# Reading a Nanobody Interface on a Helical Repeat Protein

## The site and its chemical problem

The target is a tetratricopeptide repeat protein from Actinomycetes, and the sequence shown may be only one domain of it. Such repeats stack pairs of helices into scaffolds that commonly bind other proteins.

Target sequence: TRSYLAYWRGQAGDAAGAAAAFEQLLTDRVRVQGEDHPDTLNTRSQLAYWRGQAGDAAGAAAAYEQLLTDQVRVQGEDHPDTLNTRSQLAYWRGQAGDAAGAAAAYEQLLPDQVRVQGEDHPHTLTTRRQLAYWREKARETPRA

The binder is a nanobody, a single antibody domain that reaches its target mainly through three loops, CDR1, CDR2 and CDR3.

Starting binder sequence: EVQLVESGGGLVQAGGSLRLSCVASGIPISGHELAWYRQPPGNERDWVATIVGDETFYADSVKGRFTVSRDNAKNTLYLQMNSLEPEDTATYYCWDYPFQIWGQGTLVTVSS

Co-folded model of the target and the binder:
């Protein structure tokens, strides 16, 4: 399948190639299934991820921000895919150099994950670790 | 084409048991994070259980009653549901990471 092949191309170390493949797939999915279809939204998520892995952290964050707006509208604030996108947005903001922004985003996400998914959900546990990491990173770069 | 297909849902009396299956096609599940979610009518999807490698995780509401497992040779994820309660009534979905795809769901109805 095209998404399976694109994903494993990225896992083999060709992040730019993976991003290009997901971009082509996205064009077809928008045409065939429409912009709001779950497969189309998932393809946007994969494309954003691989753009970030290819070195464009700021571009990845921007893409996840746009995706989040559409997922809230189409799927709702508490949908698991919407929560995952908030996590990805926070991560890529941090990778783009905004450690304080990343920490703030994870801080806001954590109570929603606890409420919706519970304390023991693996993604809730990951958010706790990410929040601690980005808080420390924000302290390491105090204003001059 | 990558697909997850749930089955095994149905009508069951409170206190009863069901075993749900989720068969993956077009991808291997070995090494993936696999999860069960449920969506009660008119509500959001709630997390139920996750399996990553040999490690399992459960929502508080199902701990001790539900067991998630997988059979890599059959490319299938399972959810054994025991001591079912009316509050377990929902459409049950399986979910796969890294592809972040959902199955079509299987309806479980628990009558009192």
């Amino acid at each position: 399948t095209r998404s399976y092949l694109a994903y494993w191309r990225g896992q083999a170390g060709d992040a730019a190639g993976a991003a290009a493949a997901f971009e082509q797939l996205l064009t077809d999915r928008v045409r065939v299934q429409g912009e709001d279809h779950p497969d189309t939204l998932n393809t946007r998520s994969q494309l954003a991820y691989w753009r970030g892995q290819a070195g464009d952290a700021a571009g990845a964050a921007a893409a996840y921000e746009q995706l989040l707006t559409d997922q809230v509208r189409v799927q709702g604030e508490d949908h698991p895919d919407t929560l995952n996108t908030r996590s990805q947005l926070a991560y890529w903001r941090g990778q783009a150099g905004d450690a304080a922004g990343a920490a703030a985003a994870y801080e806001q996400l954590l109570p929603d994950q606890v409420r919706v998914q519970g304390e023991d959900h693996p993604h809730t546990l990951t958010t706790r670790r990410q929040l601690a990491y980005w808080r420390e990173k924000a302290r390491e770069t105090p204003r001059a | 084409e990558v697909q997850l297909v749930e089955s095994g849902g149905g009508l069951v009396q409170a206190g009863g048991s069901l075993r749900l299956s989720c068969v993956a096609s077009g991808i291997p599940i070995s090494g993936h994070e696999l999860a069960w979610y449920r969506q009660p009518p008119g509500n959001e999807r709630d997390w139920v259980a996750t399996i990553v490698g040999d490690e399992t995780f459960y929502a508080d509401s199902v701990k001790g009653r539900f067991t998630v497992s997988r059979d890599n040779a059959k490319n299938t994820l399972y959810l054994q549901m025991n001591s079912l309660e009316p509050e377990d009534t929902a459409t049950y979905y399986c979910w796969d990471y890294p592809f972040q795809i959902w199955g079509q769901g299987t309806l479980v109805t628990v009558s009192s």

Numbering is sequential along each chain, not an antibody scheme. Everything here, structures and rankings alike, comes from computation; no binding has been measured in a laboratory.

The site asks one small surface to satisfy several chemistries. The target offers aromatic rings at Tyr4 and Tyr7, polar side chains at Asn42, Gln46 and Asn84, acids at Asp81 and Asp120, and a stretch of histidine and proline from His121 to His123. A binder must cover the greasy parts without stranding the polar ones.

In the starting model, CDR1 residues Ile27 and Pro28 rest on the target's Tyr4, while Glu33 hydrogen-bonds to His123. Thr50 and Phe57 of CDR2 cover Pro122. In CDR3, Trp95 lies against His123, and Pro98 and Phe99 reach the tyrosines. The binder's framework helps too: Lys63 forms a salt bridge with Asp120, though the binder's own Asp60 sits uncomfortably near that same acid.

Each candidate below changes the current lead, the best-ranked design so far, and replaces it only if it ranks better. Each replacement is named before its result, so there is time to guess.

## The CDR3 tip and the CDR2 surface

The first candidate carries p.Pro98Asn, at the tip of CDR3. It ranks better than the starting design and becomes the current lead. Pro98 touched the target's Tyr7, and its backbone hydrogen-bonded to Gln46. Asn98 keeps the backbone bond but gives up the tyrosine contact. Its neighbors gain: Tyr97 now hydrogen-bonds to Asn84 and meets His123, and Phe99 reaches Ser3. Perhaps losing proline's rigid ring lets the loop settle more favorably.

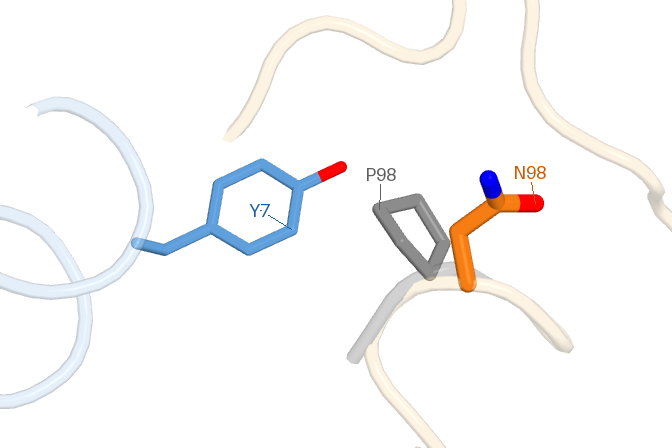
Close-up of p.Pro98Asn near the target's Tyr7, with the old side chain in gray, the new one in orange and the target in blue. These views use one predicted model apiece and draw its polar contacts as dashes; the text counts only contacts that most of the models share.

In CDR2, consider p.Thr50Phe. This candidate ranks about level with the current lead, which therefore stays in place. Thr50 touches only the target's Pro122; Phe50 spreads over His121, Pro122 and His123, and the binder's Trp47 side chain gains a hydrogen bond to the backbone of Gln117. Meanwhile, Ile27 loses Tyr4 and Phe99 loses Ser3. The likely reading is that gains and losses roughly cancel.

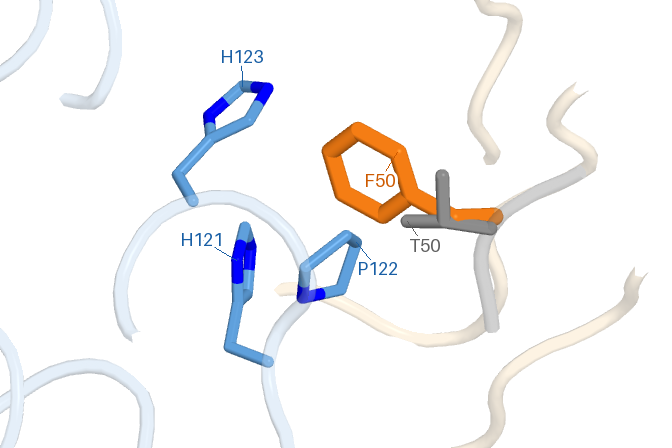
Close-up of p.Thr50Phe beside the target's His121, Pro122 and His123.

## The CDR1 acid and its surroundings

The next candidate, p.Glu33Asp, keeps the charge and shortens the side chain. It ranks far worse, and the current lead is kept. Glu33 both hydrogen-bonds to the target's His123 and lies against it. For Asp33 the model offers no placement reliable enough to read contacts from. A plausible reason is reach: aspartate has the same charge but a shorter arm.

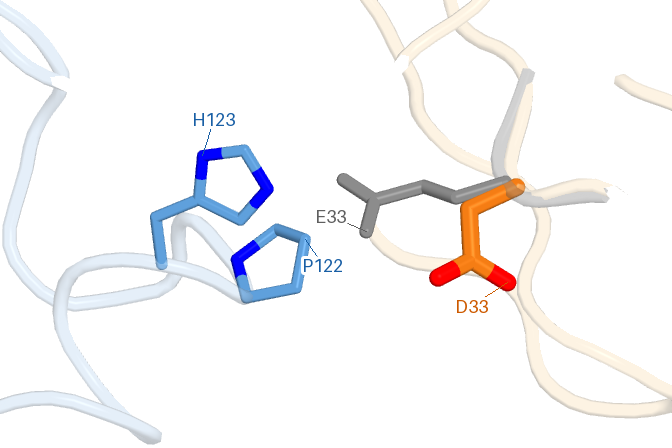
Close-up of p.Glu33Asp, laid onto the earlier design's pose, with the target's Pro122 and His123.

Back in CDR2, p.Thr50Trp puts the largest natural side chain where threonine sits. Binding is predicted to diminish greatly, so the current lead remains. Thr50's modest contact with the target's Pro122 gives way to a pose too uncertain to interpret. Since phenylalanine at this position held level, sheer size may be the difficulty.

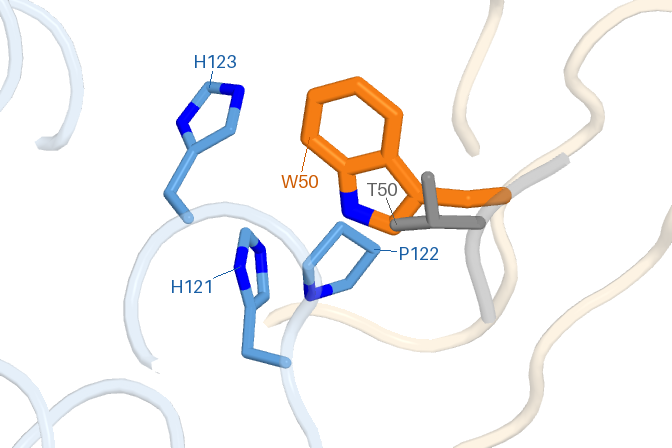
Close-up of p.Thr50Trp beside the target's His121, Pro122 and His123.

One candidate joins CDR1 to CDR3: p.Pro28Leu + p.Gln100Glu. The modelled interface deteriorates severely, and neither replacement is carried forward. Pro28 had covered the target's Tyr4 and Trp8, while the backbone of Gln100 hydrogen-bonded to Asn42. The new pose is not trustworthy at either position. The added negative charge at 100 may be unwelcome, but the pair cannot show which change did the harm.

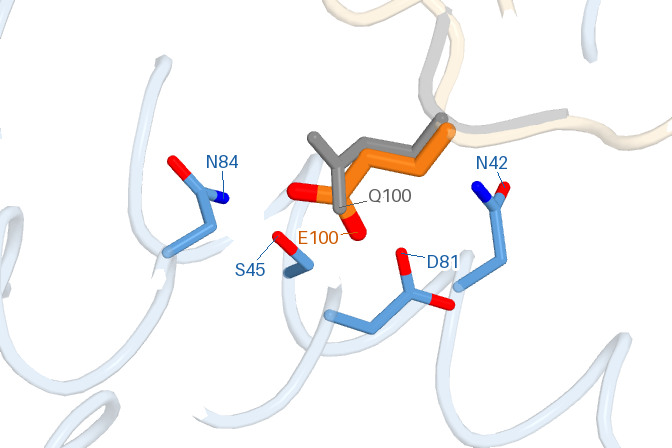
Close-up of p.Gln100Glu, laid onto the earlier design's pose, with the target's Asn42, Ser45, Asp81 and Asn84.

Two greasy residues change together in p.Ile27Met + p.Phe57Met. This candidate ranks far lower than the current lead, which is retained. Ile27 had rested on the target's Tyr4 and Tyr7, and Phe57 on Pro122 and Leu125. Neither methionine has a dependable modelled position. Methionine is greasy but flexible and not aromatic, which may suit these surfaces less well; the blame cannot be divided between the two.

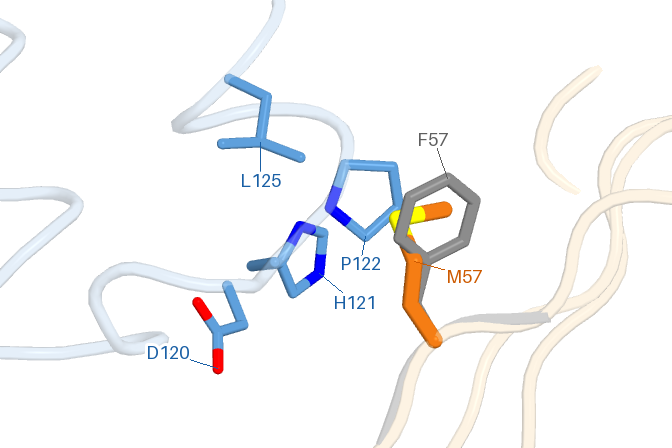
Close-up of p.Phe57Met, laid onto the earlier design's pose, with the target's Asp120, His121, Pro122 and Leu125.

## Where CDR1 and CDR3 meet His123

Both binder residues that touch the target's His123 from polar side chains change in p.Glu33His + p.Tyr97Asn. Binding is predicted to weaken sharply, and the current lead stands. Glu33 supplied a hydrogen bond to His123, and Tyr97 covered that histidine while hydrogen-bonding to Asn84. No convincing arrangement replaces them. Losing an acid on one side and an aromatic ring on the other could each contribute.

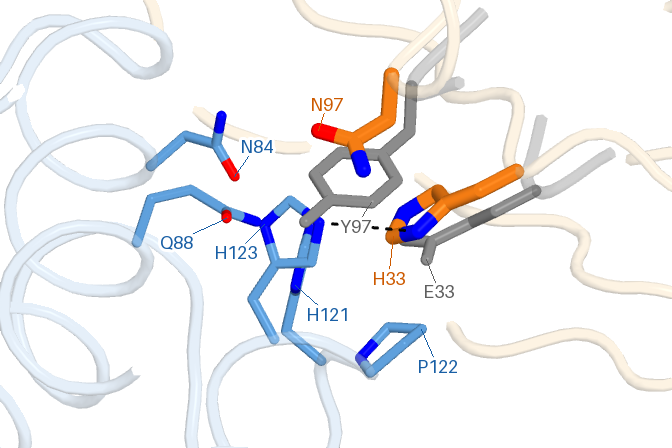
Close-up of p.Tyr97Asn and p.Glu33His with the target's Asn84, Gln88, His121, Pro122 and His123.

In p.Tyr97Lys + p.Asn98Pro, the second replacement restores the proline of the starting design. The candidate ranks far worse and is set aside. Tyr97's contacts with the target's Asn84 and His123, and Asn98's backbone bond to Gln46, have no reliable successors in the model. Because Pro98 was tolerated in the starting design, lysine's loss of the aromatic ring is the likelier cause, though it was not tried alone.

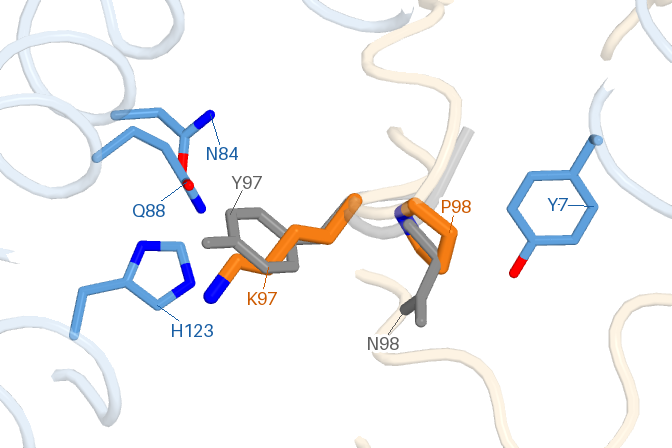
Close-up of p.Tyr97Lys and p.Asn98Pro with the target's Tyr7, Asn84, Gln88 and His123.

## The base and far side of CDR3

The next pair is p.Trp95Tyr + p.Gln100Ile. The modelled interface improves, and both replacements enter the current lead. Trp95 had rested on the target's His123; Tyr95 instead hydrogen-bonds to Asp81 and Asn84. Ile100 keeps the backbone bond to Asn42 and adds contact with Asn42 and Gln46. Tyr97, however, loses its bond to Asn84. A polar ring near polar residues and extra greasy cover at 100 may both help, but their shares are unknown.

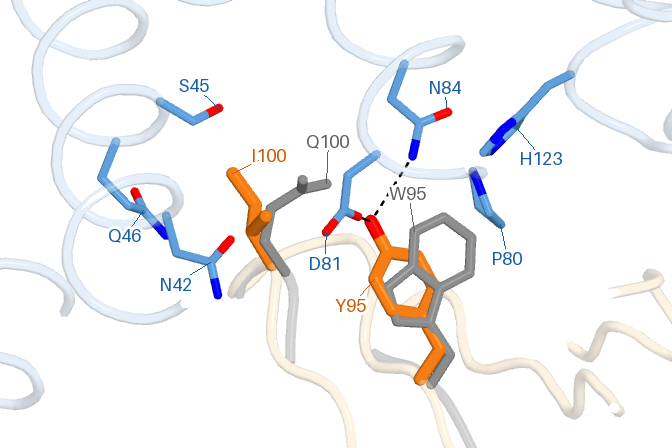
Close-up of p.Gln100Ile and p.Trp95Tyr with the target's Asn42, Ser45, Gln46, Pro80, Asp81, Asn84 and His123.

The same two positions change again in p.Tyr95His + p.Ile100Leu. This candidate ranks higher, and it takes over as the current lead. His95 only grazes the target's Asp81, giving up both of Tyr95's hydrogen bonds. Leu100 preserves the contacts Ile100 had, and Tyr97 regains its bond to Asn84. Perhaps Asn84 is better served by Tyr97 once Tyr95 no longer engages it. The credit still belongs to the pair.

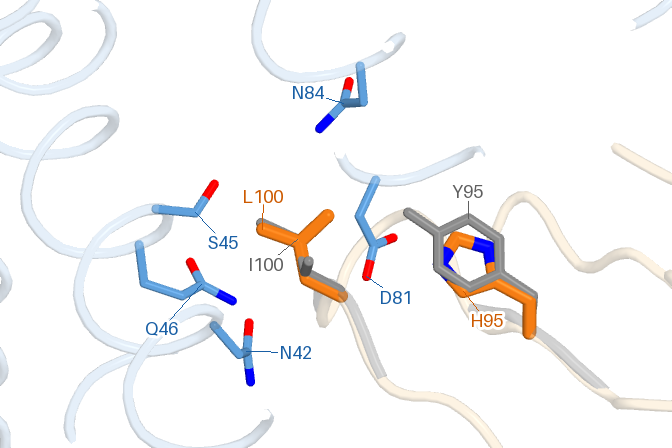
Close-up of p.Ile100Leu and p.Tyr95His with the target's Asn42, Ser45, Gln46, Asp81 and Asn84.

Now take p.Asn98Met + p.Leu100Gln. It is predicted to bind far less well, so the current lead does not change. Met98 covers the target's Tyr7 and makes a backbone hydrogen bond to Gln46, where Asn98 had only slight contact with either. Gln100 keeps the backbone bond to Asn42 but loses Leu100's packing against Asn42 and Gln46. That lost greasy contact may matter, although the pair alone does not prove it.

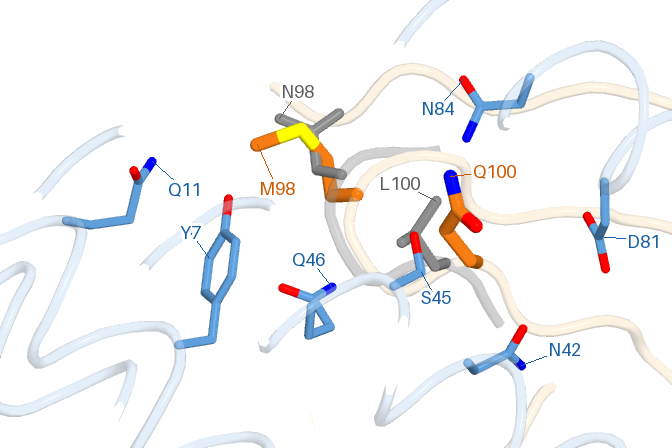
Close-up of p.Leu100Gln and p.Asn98Met with the target's Tyr7, Gln11, Asn42, Ser45, Gln46, Asp81 and Asn84.

## Tyr97 and the CDR3 tip

Removing a single hydroxyl gives p.Tyr97Phe. The ranking barely moves, and the current lead is kept. Tyr97 hydrogen-bonds to the target's Asn84 and lies against both Asn84 and His123. Phe97 loses the bond but retains the packing, which suggests that the ring matters more here than the hydroxyl.

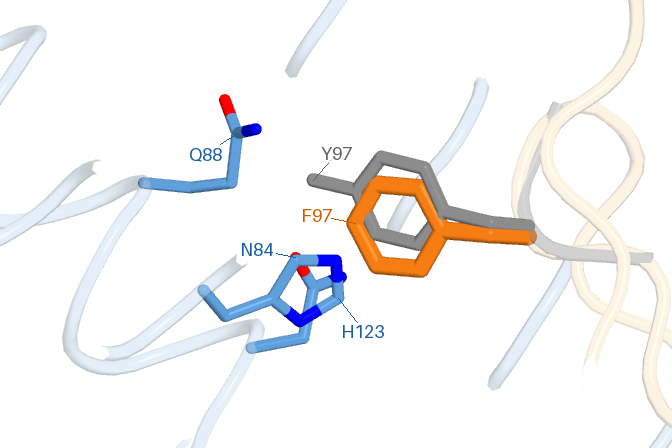
Close-up of p.Tyr97Phe with the target's Asn84, Gln88 and His123.

At the tip, p.Asn98Met is tried by itself. It ranks worse than the current lead and is not adopted. On paper its contacts look richer: Met98 rests on the target's Tyr7 and its backbone hydrogen-bonds to Gln46, whereas Asn98 scarcely meets either. The listed contacts therefore do not explain the drop. The result does show that methionine here is unfavorable without any change at 100.

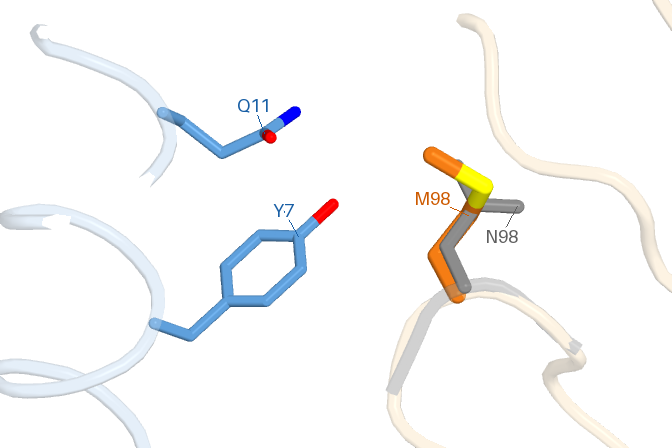
Close-up of p.Asn98Met with the target's Tyr7 and Gln11.

A CDR1 change accompanies a familiar one in p.Gly26Thr + p.Tyr97Phe. Predicted binding is essentially unchanged, leaving the current lead in place. Gly26 lightly touches the target's Tyr4; Thr26 adds only a faint contact with Thr1. Phe97 again keeps its packing on Asn84 and His123 without the hydrogen bond. Such a peripheral contact probably contributes little.

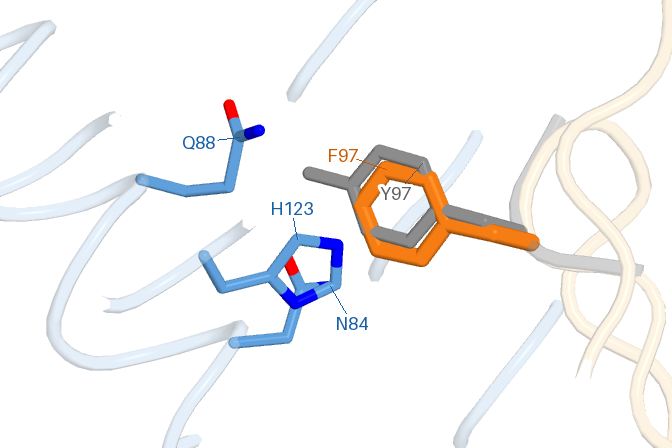
Close-up of p.Tyr97Phe with the target's Asn84, Gln88 and His123, from the candidate that also carries p.Gly26Thr.

Charge reverses in CDR1 with p.Glu33Arg + p.Leu100Ile. The candidate ranks far lower, and the current lead holds. Arg33 barely meets the target's His123, losing Glu33's hydrogen bond, and Tyr97 shifts its own bond from Asn84 to His121. Ile100 keeps all of Leu100's contacts. The loss of the acid is thus the more likely cause, though the pair leaves some doubt.

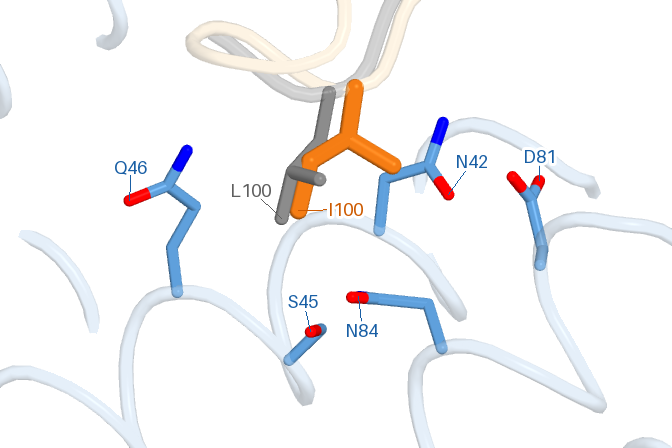
Close-up of p.Leu100Ile with the target's Asn42, Ser45, Gln46, Asp81 and Asn84.

With p.Tyr97Ser, the ring goes and a small hydroxyl stays. Binding is predicted to weaken, and the replacement is rejected. Ser97 merely brushes the target's His123, losing the hydrogen bond to Asn84 and the packing on both residues. Compared with phenylalanine, which held level, this points to the aromatic surface as the useful part.

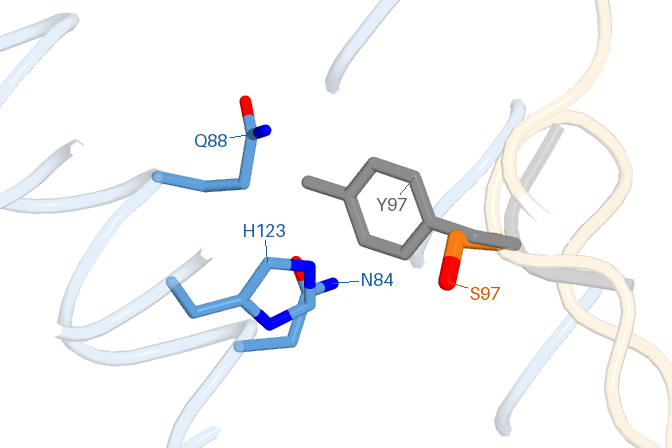
Close-up of p.Tyr97Ser with the target's Asn84, Gln88 and His123.

## What this target wants from a binder

The best-ranked design is the one carrying p.Trp95His + p.Pro98Asn + p.Gln100Leu relative to the start, and it ranks far better than that starting design.

Final binder sequence: EVQLVESGGGLVQAGGSLRLSCVASGIPISGHELAWYRQPPGNERDWVATIVGDETFYADSVKGRFTVSRDNAKNTLYLQMNSLEPEDTATYYCHDYNFLIWGQGTLVTVSS

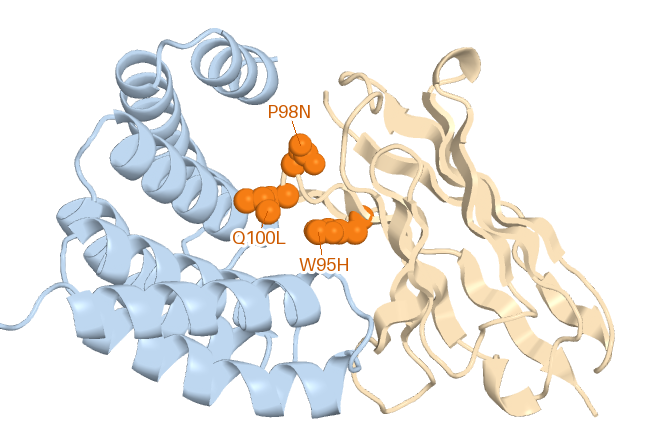
The whole final complex, with the target in pale blue, the binder in pale orange and the side chains that differ from the start as orange spheres.

The predictions favor keeping glutamate at 33, facing the target's His123. Even aspartate ranks far worse, and histidine and arginine fare badly in pairs. At 97 they favor an aromatic ring against Asn84 and His123: tyrosine and phenylalanine rank alike, while serine falls behind.

At 98, asparagine ranks above proline in the starting context and above methionine in the later one, so filling the space near Tyr7 is not a reliable goal. At 100, a greasy leucine or isoleucine appears in the favorable pairs. Adding glutamine there alongside Met98 ranks lower than Met98 alone, which supports a greasy residue. Histidine at 95 belongs to the best design, but its separate value is unknown.

In CDR2, position 50 accepts threonine or phenylalanine, while tryptophan is best avoided. Ile27, Pro28 and Phe57 cover greasy parts of the target and are sensible to keep, though their replacements were tried only in pairs. The framework contacts, including Lys63 with Asp120, were never varied, so their importance remains an inference from the model.

The broader lesson is to match side chains to their surroundings, and not to judge a candidate by how many contacts it appears to gain.